# Reading an antibody interface with a YozE SAM-like domain

A glutamate on a helix of the target, the YozE SAM-like domain-containing protein from Eubacteriales, meets the starting antibody Fv in two ways: it pairs with a lysine and lies against a phenylalanine. Around it are leucines, a tyrosine and many more acidic residues. All structures and binding effects described here are predicted by computation, and none has been measured.

Target sequence: MSDFMKWLYAHYIRPQLDAAPPDDYEMPLSLLEGELTSEMAADYEKAREFTAIHAFLLGLRTGRGLPL

Starting design: VH: QVELVQSGAEVKKPGESLKISCKGSGYNINYYWFGWVRQAPGKGLEWMGIILLGTSRTRYSPSFQGQVTISADKSISTAYLQWSSLKASDTAMYYCATKRPFRYEFQYWGQGTLVTVSS VL: DIALTQPASVSGSPGQSITISCTGTSSDTSIMDYLSWYQQHPGKAPKLMIYDAFFRASGVSNRFSGSKSGNTASLTISGLQAEDEADYYCSSYDFSNHHFVFGGGTKLTVL

Folding the sequences together gives this model.
């Protein structure tokens, strides 16, 4: 993971994700929330970062390959 | 965006009951946690408790456990804060505020409900 | 129980930078990872300014920034303006008890 992509996540990607309204996939997460340790909450955020950066890169590659 | 609209100001006497409301609007509002925050005149913010609107799962601050009841009616997207017997020390501004799952900040706030309890 | 301690007041002149501190009473520094800051003008509801120690809420000026070190988080306001005069609260979540906590608040005066 490049330092640029970590910076882009913190300053661009994550604010957009945090502003999006919750969807149907977030209801199961709300049932788990009250059981988390601080370590588990940190692990969730790391998984979110990894997934978001990789999805963003895939989106860029997909968009460059489309005539749109 | 989420909007929170609270019920109007209340003037009560000690010993009376009261139920105040916070109606939320917005996409998937039932997935939000609704918190109640007290602010006594000239004082700071105190977290009272929180409820997940869609399930009514509830947690209370130890300072308020047994002192108030937090409830919800998801069919009208509304959370409630209720006293069975008000005290003069319950005089305060009461805010509702929302957070989403796996967030630990209150992003949206109601306008507040002023509750005045006096003889 | 976790508590958050803030100075009662801070002051600054227009154009200056000021910093408001928020210190936890627990040795567990992870509480600062989820530290949020709220601005409250007289008679108004609190407004979220910063979440997770660093991130600005939507619509918040980049004059507001957050940082943390150890068990202390800080809110910095650069280019101080008259409208910044307000009360500021920090808040976080106690994962051991699953409770929210607010700091006592800091009154910012713009001279």
């Amino acid at each position: 993971m490049s330092d640029f992509m970590k910076w882009l996540y913190a300053h661009y990607i994550r604010p957009q994700l945090d502003a999006a309204p919750p969807d149907d996939y977030e209801m199961p997460l709300s049932l788990l929330e009250g059981e988390l340790t601080s370590e588990m909450a940190a692990d969730y955020e790391k998984a979110r970062e990894f997934t978001a950066i990789h999805a963003f890169l895939l989106g860029l590659r997909t968009g460059r390959g489309l005539p749109l | 965006q989420v909007e929170l609209v609270q019920s109007g100001a209340e003037v009560k006497k000690p010993g009376e009951s009261l139920k105040i409301s916070c109606k939320g609007s917005g996409y998937n509002i039932n997935y939000y946690w609704f918190g109640w925050v007290r602010q006594a005149p000239g004082k700071g913010l105190e977290w009272m408790g929180i409820i997940l609107l869609g399930t009514s799962r509830t947690r209370y601050s130890p300072s308020f456990q047994g002192q108030v009841t937090i409830s919800a009616d998801k069919s009208i997207s509304t959370a409630y804060l209720q006293w069975s017997s008000l005290k003069a020390s319950d005089t305060a501004m009461y805010y509702c505020a929302t957070k989403r799952p796996f967030r630990y900040e209150f992003q949206y706030w109601g306008q507040g409900t002023l509750v005045t309890v006096s003889s | 129980d976790i508590a958050l301690t803030q100075p009662a007041s801070v002051s600054g002149s227009p154009g200056q930078s000021i910093t408001i501190s928020c210190t936890g009473t627990s040795s567990d520094t992870s509480i600062m990872d989820y530290l949020s800051w709220y601005q409250q003008h007289p008679g108004k509801a609190p407004k979220l300014m910063i979440y997770d120690a660093f991130f600005r809420a939507s619509g918040v000026s980049n004059r507001f920034s957050g940082s943390k070190s150890g068990n202390t988080a800080s809110l910095t306001i650069s280019g101080l303006q008259a409208e910044d005069e307000a009360d500021y609260y920090c808040s976080s979540y106690d994962f051991s008890n699953h409770h929210f906590v607010f700091g006592g608040g800091t009154k910012l005066t713009v001279l």

The prefixes H: and L: mark the antibody's heavy and light chains, and residues without a prefix belong to the target. Numbering is sequential along each chain. Each mutant is made from, and compared with, the running best, which is initially the starting design.

## Mutant 1

What does L:D52N + L:F95W do in CDR-L2 and CDR-L3?

Prediction: The mutant performs about the same in silico and is not kept. L:Asp52 forms a salt bridge with Arg14, which neutral asparagine only grazes. Tryptophan retains the packing of L:Phe95 on Ser38 and Ala41 but loses Leu36 and Thr37. A new hydrogen bond from H:Tyr104 to Glu33 may offset some of these losses.

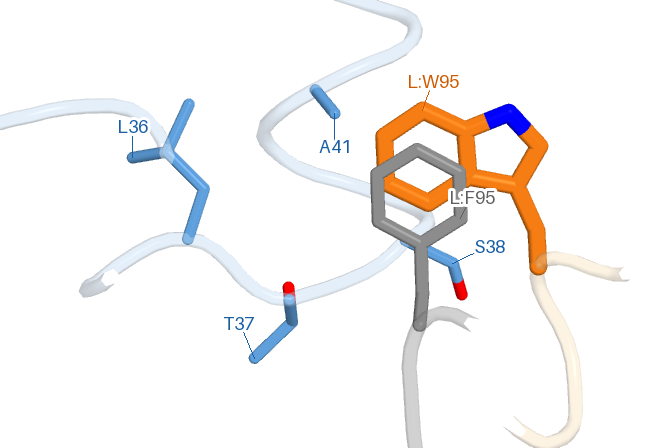
L:F95W beside Leu36, Thr37, Ser38 and Ala41, with the old side chain gray, the new one orange and target residues blue. Only one of the repeated predictions is pictured each time, with dashes for its possible hydrogen bonds; some don't hold up in repeat predictions, and the text doesn't count them.

## Mutant 2

How does H:W33Y, a smaller aromatic in CDR-H1, fare?

Prediction: It is a comparable predicted binder, so the starting design stays. H:Trp33 only brushes Ser30 and Glu33, whereas tyrosine hydrogen-bonds to the Ser30 backbone and rests against Glu33. The added contacts bring no evident advantage.

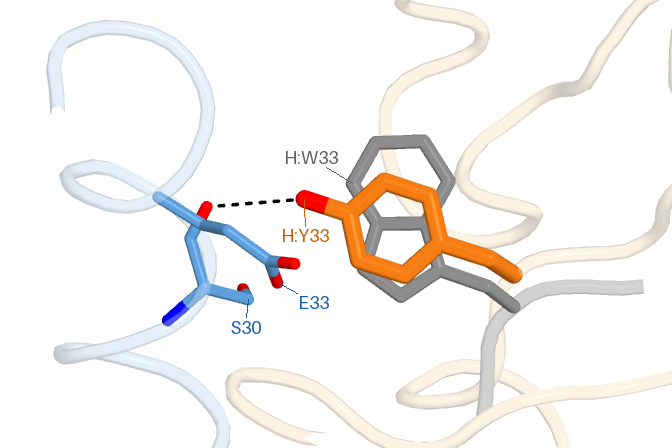
H:W33Y with Ser30 and Glu33.

## Mutant 3

What follows when L:Y51D puts an acid in the light-chain framework?

Prediction: The mutant underperforms in silico and is dropped. L:Tyr51 packs against Asp18 and hydrogen-bonds to it. The mutant cannot be placed reliably, so its contacts are unknown, but a short carboxylate would plausibly lose that packing and repel Asp18.

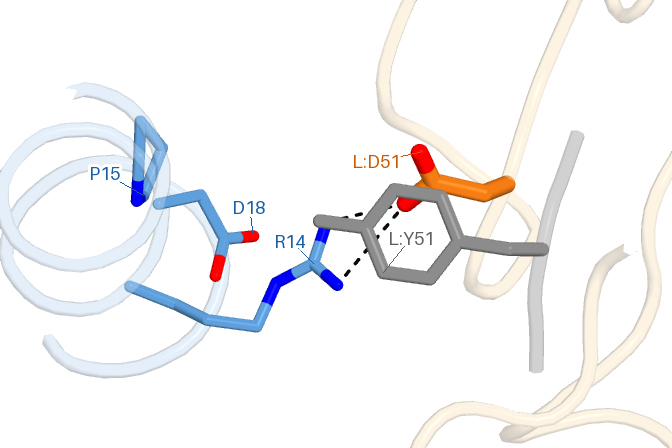
L:Y51D with Arg14, Pro15 and Asp18.

## Mutant 4

How does CDR-L3 respond to L:H98T?

Prediction: A poorer predicted binder results, and histidine stays. L:His98 hydrogen-bonds to the Gly34 backbone and lies against Gly34 and Glu35. Threonine may be too short to reach this stretch, though no dependable pose is available to check that idea.

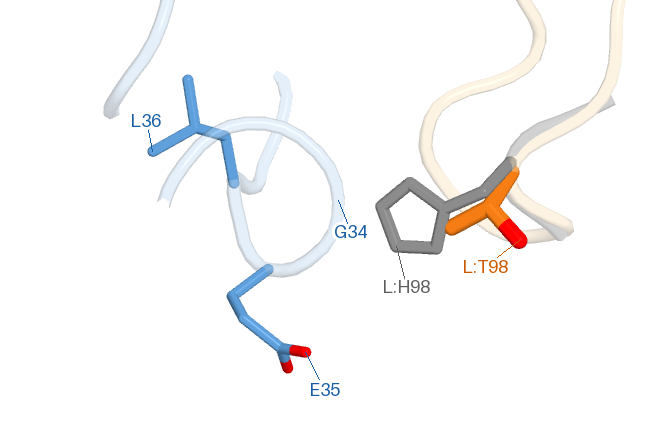
L:H98T laid onto the earlier design's pose, with Gly34, Glu35 and Leu36.

## Mutant 5

What is the effect of L:Y34M in CDR-L1?

Prediction: Computed binding hardly changes, and the substitution is not adopted. L:Tyr34 hydrogen-bonds to the Ala42 backbone, while methionine, lacking the hydroxyl, makes no consistent target contact. That bond appears to contribute little.

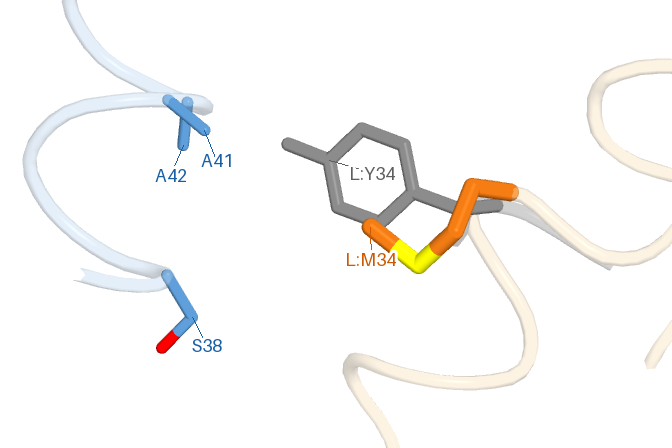
L:Y34M with Ser38, Ala41 and Ala42.

## Mutant 6

How does H:W33K + L:H98F compare with the running best?

Prediction: The pair underperforms in silico and is set aside. Lysine replaces a large ring near Ser30 and Glu33, and phenylalanine's side chain cannot reproduce histidine's hydrogen bond to Gly34. The pose is too uncertain to show new contacts, and neither substitution can be blamed alone.

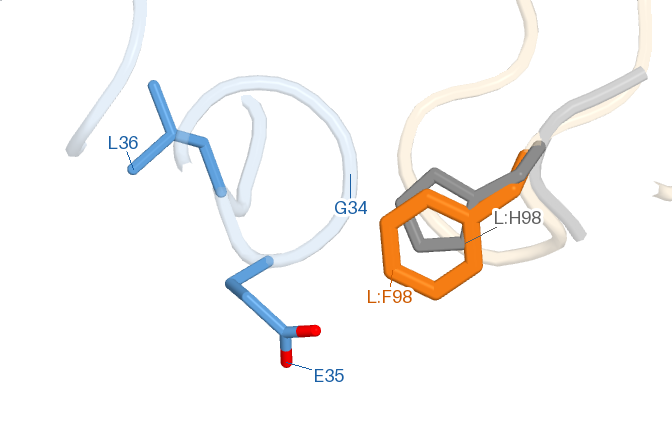
L:H98F with Gly34, Glu35 and Leu36.

## Mutant 7

What happens when H:N28K + H:E105R adds positive charge to CDR-H1 and CDR-H3?

Prediction: This mutant outperforms the starting design in silico and becomes the running best. H:Asn28 hydrogen-bonds to the Pro22 backbone; lysine instead packs along Pro22 and Asp23 and forms a salt bridge with Asp24. H:Glu105 has no stable contact, and its replacement sits near the like-charged Arg14. The salt bridge is an appealing explanation, but both substitutions make the antibody's charge more complementary to this acidic target, and their effects are not separated.

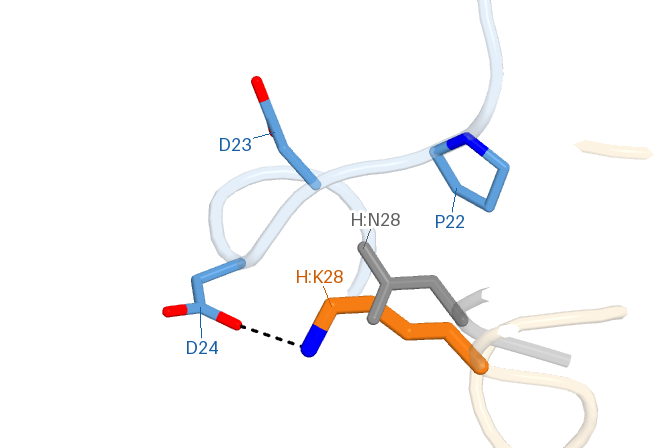
H:N28K with Pro22, Asp23 and Asp24.

## Mutant 8

Where does H:Y32V + H:P101Y, spanning CDR-H1 and CDR-H3, rank?

Prediction: It is a far poorer predicted binder and is discarded. H:Tyr32 lies against Pro22, whereas valine touches Glu26. Tyrosine at H:101 meets the same Glu26, Leu29 and Ser30 as proline. These contacts do little to explain so large a drop; proline's rigid ring may help shape CDR-H3.

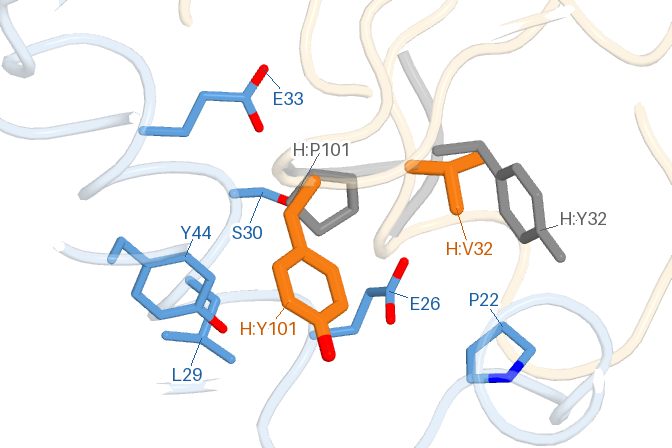
H:Y32V + H:P101Y with Pro22, Glu26, Leu29, Ser30, Glu33 and Tyr44.

## Mutant 9

What comes of replacing two CDR-H1 tyrosines through H:Y27S + H:Y32H?

Prediction: The mutant roughly ties with the running best in silico and is not retained. Serine gives up most of H:Tyr27's contact with Pro22. Histidine at H:32 keeps its own Pro22 contact and adds packing and a hydrogen bond with Glu26, so loss and gain may cancel.

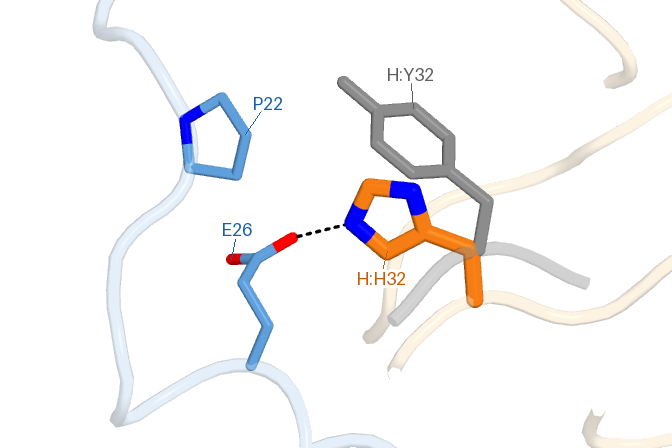
H:Y32H with Pro22 and Glu26.

## Mutant 10

How does the hydrophobic substitution H:N30I fare in CDR-H1?

Prediction: Modelled binding stays about level, and asparagine remains. Either side chain only skims Met27, which suggests a peripheral position. A hydrogen bond gained between H:Tyr31 and Asp24 makes no clear difference.

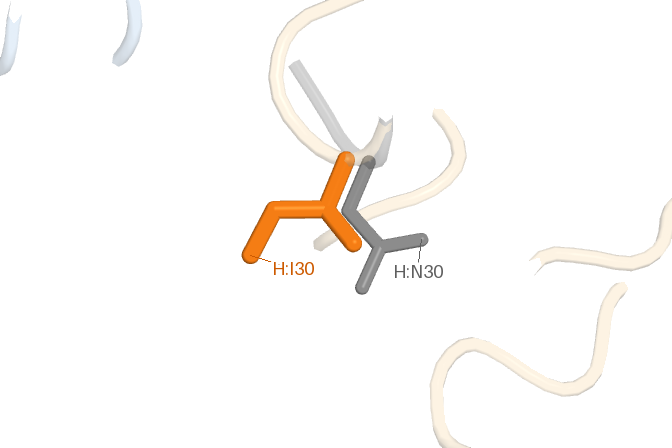
H:N30I, with no target residue close enough to be drawn.

## Mutant 11

What does L:H98L do in CDR-L3?

Prediction: It gives a better predicted binder and is carried forward. In the preceding running best, histidine packs against Gly34 and Leu36 and hydrogen-bonds to both backbones. Leucine rests on Ser38 instead, and the pose shifts: H:Trp33 gains a hydrogen bond to Glu33, while H:Lys28 and H:Tyr32 reach Glu26 and CDR-H1 gives up some packing on Pro22 to Asp24. The benefit may come from this reseating more than from leucine's own contact.

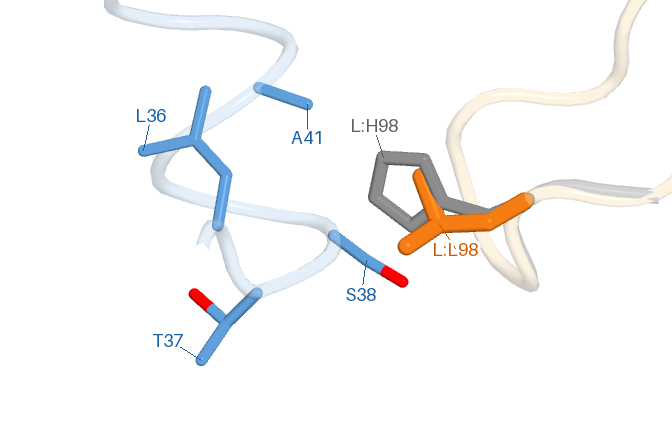
L:H98L, with the old binder laid onto the new pose, beside Leu36, Thr37, Ser38 and Ala41.

## Mutant 12

What happens when H:F102G removes a CDR-H3 side chain?

Prediction: The mutant underperforms by a wide margin in silico and is rejected. H:Phe102 nestles among Leu29, Leu32, Glu33, Leu36 and Tyr44. Glycine keeps the backbone hydrogen bond to Glu33 and adds one to Arg48, but all that packing disappears. New salt bridges from H:Arg103 to Asp18 and Glu26 do not compensate, implying that this largely hydrophobic pocket needs filling.

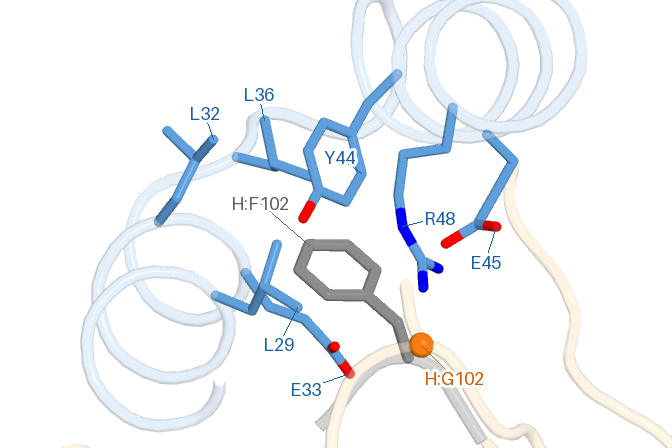
H:F102G with Leu29, Leu32, Glu33, Leu36, Tyr44, Glu45 and Arg48.

## Mutant 13

How does L:F95L, from aromatic to aliphatic in CDR-L3, compare?

Prediction: The two designs are similar predicted binders, so phenylalanine stays. L:Phe95 touches Ala41, Ala42 and Glu45, and its backbone hydrogen-bonds to Ser38. Leucine retains only Glu45. Together with the earlier tryptophan, this suggests tolerance for different bulky hydrophobic groups.

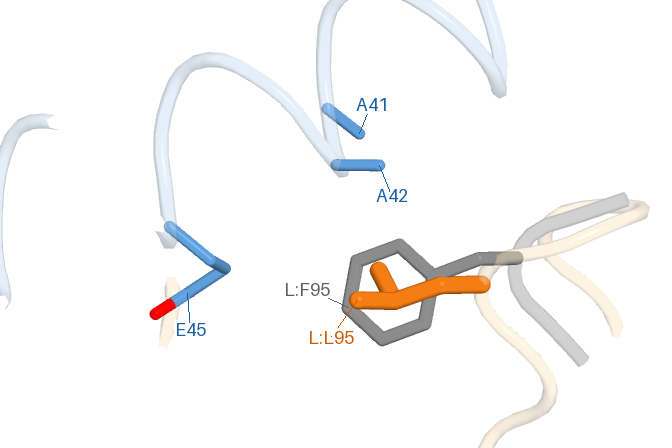
L:F95L with Ala41, Ala42 and Glu45.

## Mutant 14

What is the effect of removing a framework hydroxyl with L:Y51F?

Prediction: Little changes in silico, and the running best stands. In the current pose, L:Tyr51 no longer bonds to Asp18 and only grazes Pro15 and Ala19. Phenylalanine settles against Pro15, so the hydroxyl seems dispensable in this arrangement.

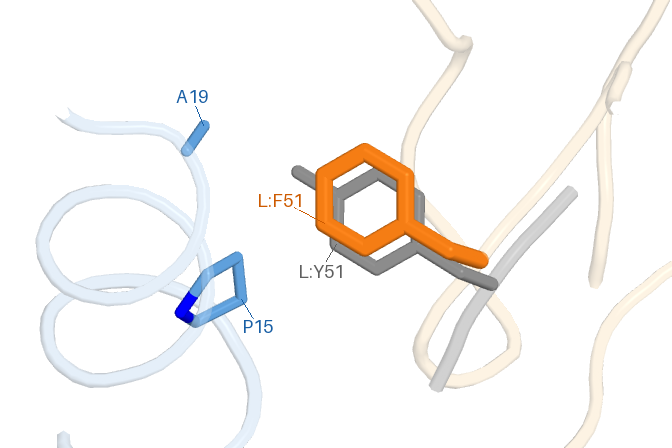
L:Y51F with Pro15 and Ala19.

## Mutant 15

Where does L:F55Q + L:L98R, which makes CDR-L2 and CDR-L3 more polar, rank?

Prediction: It outperforms the running best in silico and takes its place. Glutamine keeps L:Phe55's contact with Pro15 but loses His11. Arginine preserves leucine's packing on Ser38 and adds hydrogen bonds to the Glu33 and Leu36 backbones, whose carbonyls suit a long donor side chain. Meanwhile, H:Tyr27 gains hydrogen bonds to Asp24, and CDR-H1 loses packing on Glu26. Arginine plausibly contributes, but neither substitution is tested alone.

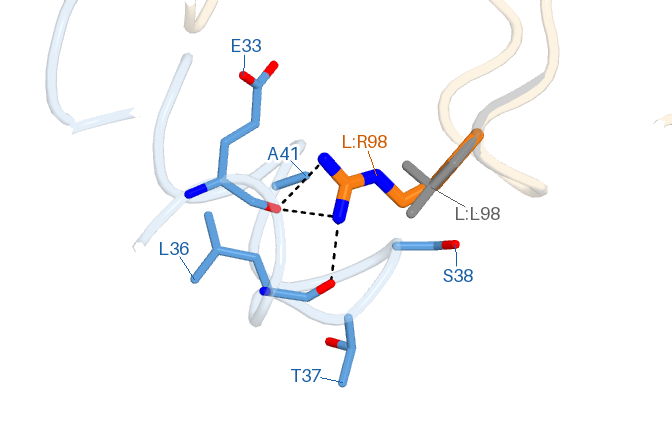
L:L98R with Glu33, Leu36, Thr37, Ser38 and Ala41.

## Mutant 16

How does CDR-H3 respond to H:F102W + H:R103D?

Prediction: The result is a poorer predicted binder and is not kept. Tryptophan retains phenylalanine's packing partners and adds Ala41, Glu45 and several hydrogen bonds. However, H:Arg103 bonds to the Asp18 backbone and pairs with Glu26, whereas aspartate loses both interactions and puts negative charge near Asp18. The charge reversal is a likely cost, although the larger ring may also be unfavorable.

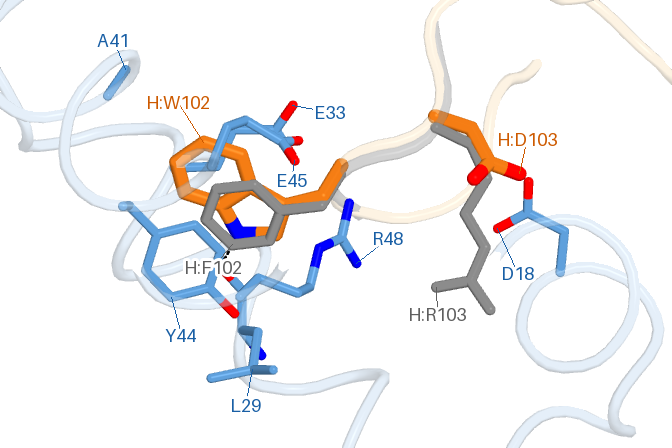
H:F102W + H:R103D with Asp18, Leu29, Glu33, Ala41, Tyr44, Glu45 and Arg48.

## Mutant 17

What follows when H:P101D + H:F102R places adjacent charges in CDR-H3?

Prediction: In silico, the mutant underperforms severely, leaving the running best in place. Aspartate loses proline's contact with Met27 and, despite bonding to the Ser30 backbone, approaches the like-charged Glu33. Arginine still meets Leu29, Leu36 and Tyr44, and hydrogen-bonds to the last, but brings charge into nonpolar surroundings. The pose shifts, and H:Tyr27 loses its bonds to Asp24. Either substitution could be costly.

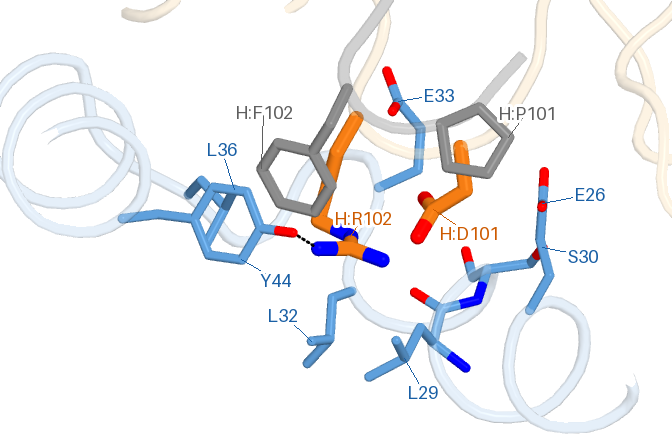
H:P101D + H:F102R with Glu26, Leu29, Ser30, Leu32, Glu33, Leu36 and Tyr44.

## Mutant 18

How do the smaller rings of H:W33Y + H:Y104H fare in CDR-H1 and CDR-H3?

Prediction: Together they make a poorer predicted binder, and neither is adopted. H:Trp33 hydrogen-bonds to Glu33; tyrosine still packs there but bonds to the Ser30 and Gly34 backbones instead. Histidine keeps H:Tyr104's hydrogen bond to Glu45 but loses the packing. H:W33Y alone is neutral in the earlier pose, before tryptophan bonds to Glu33, so either loss may matter here.

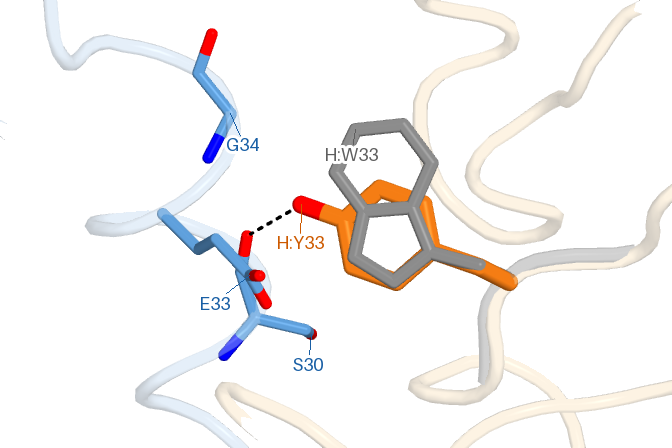
H:W33Y with Ser30, Glu33 and Gly34.

## What the target wants from a binder

The overall best is mutant 15, a far better predicted binder than the starting design, with a confidently modelled interface. Relative to the start, it carries H:N28K + H:E105R + L:F55Q + L:H98R.

Final design: VH: QVELVQSGAEVKKPGESLKISCKGSGYKINYYWFGWVRQAPGKGLEWMGIILLGTSRTRYSPSFQGQVTISADKSISTAYLQWSSLKASDTAMYYCATKRPFRYRFQYWGQGTLVTVSS VL: DIALTQPASVSGSPGQSITISCTGTSSDTSIMDYLSWYQQHPGKAPKLMIYDAFQRASGVSNRFSGSKSGNTASLTISGLQAEDEADYYCSSYDFSNRHFVFGGGTKLTVL

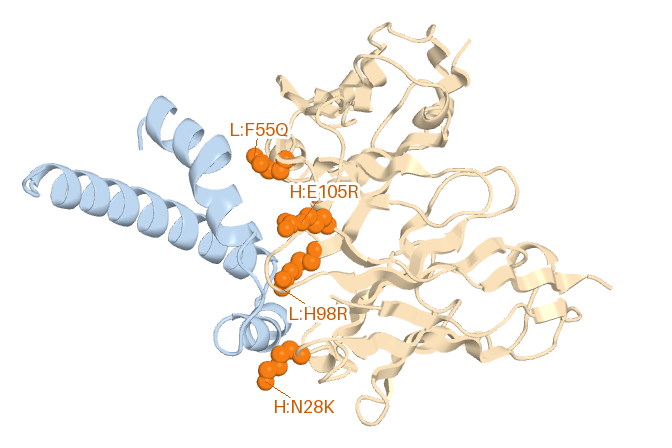
The whole final complex, with the target pale blue, the binder pale orange and side chains that differ from the start as orange spheres.

The predictions favor a hydrophobic CDR-H3 center, with H:Phe102 against Leu29, Leu36 and Tyr44 and H:Pro101 beside it. Around this center they favor positive side chains facing the target's acids: H:Lys28 at Asp24, H:Lys99 at Glu33, and H:Arg100 and H:Arg103 at Glu26. The aromatic residues H:Trp33 and H:Tyr104 combine packing with hydrogen bonds to Glu33 and Glu45, respectively. At L:98, leucine is favored over histidine, and backbone-binding arginine does better still when accompanied by L:Gln55.

H:30, L:34 and L:95 tolerate the substitutions tried. The predictions disfavor emptying the pocket around H:Phe102, placing threonine at L:98 or putting an acid at L:51 near Asp18. From paired substitutions only, they also argue against replacing H:Pro101, placing charge at H:102 or reversing the charge of H:Arg103.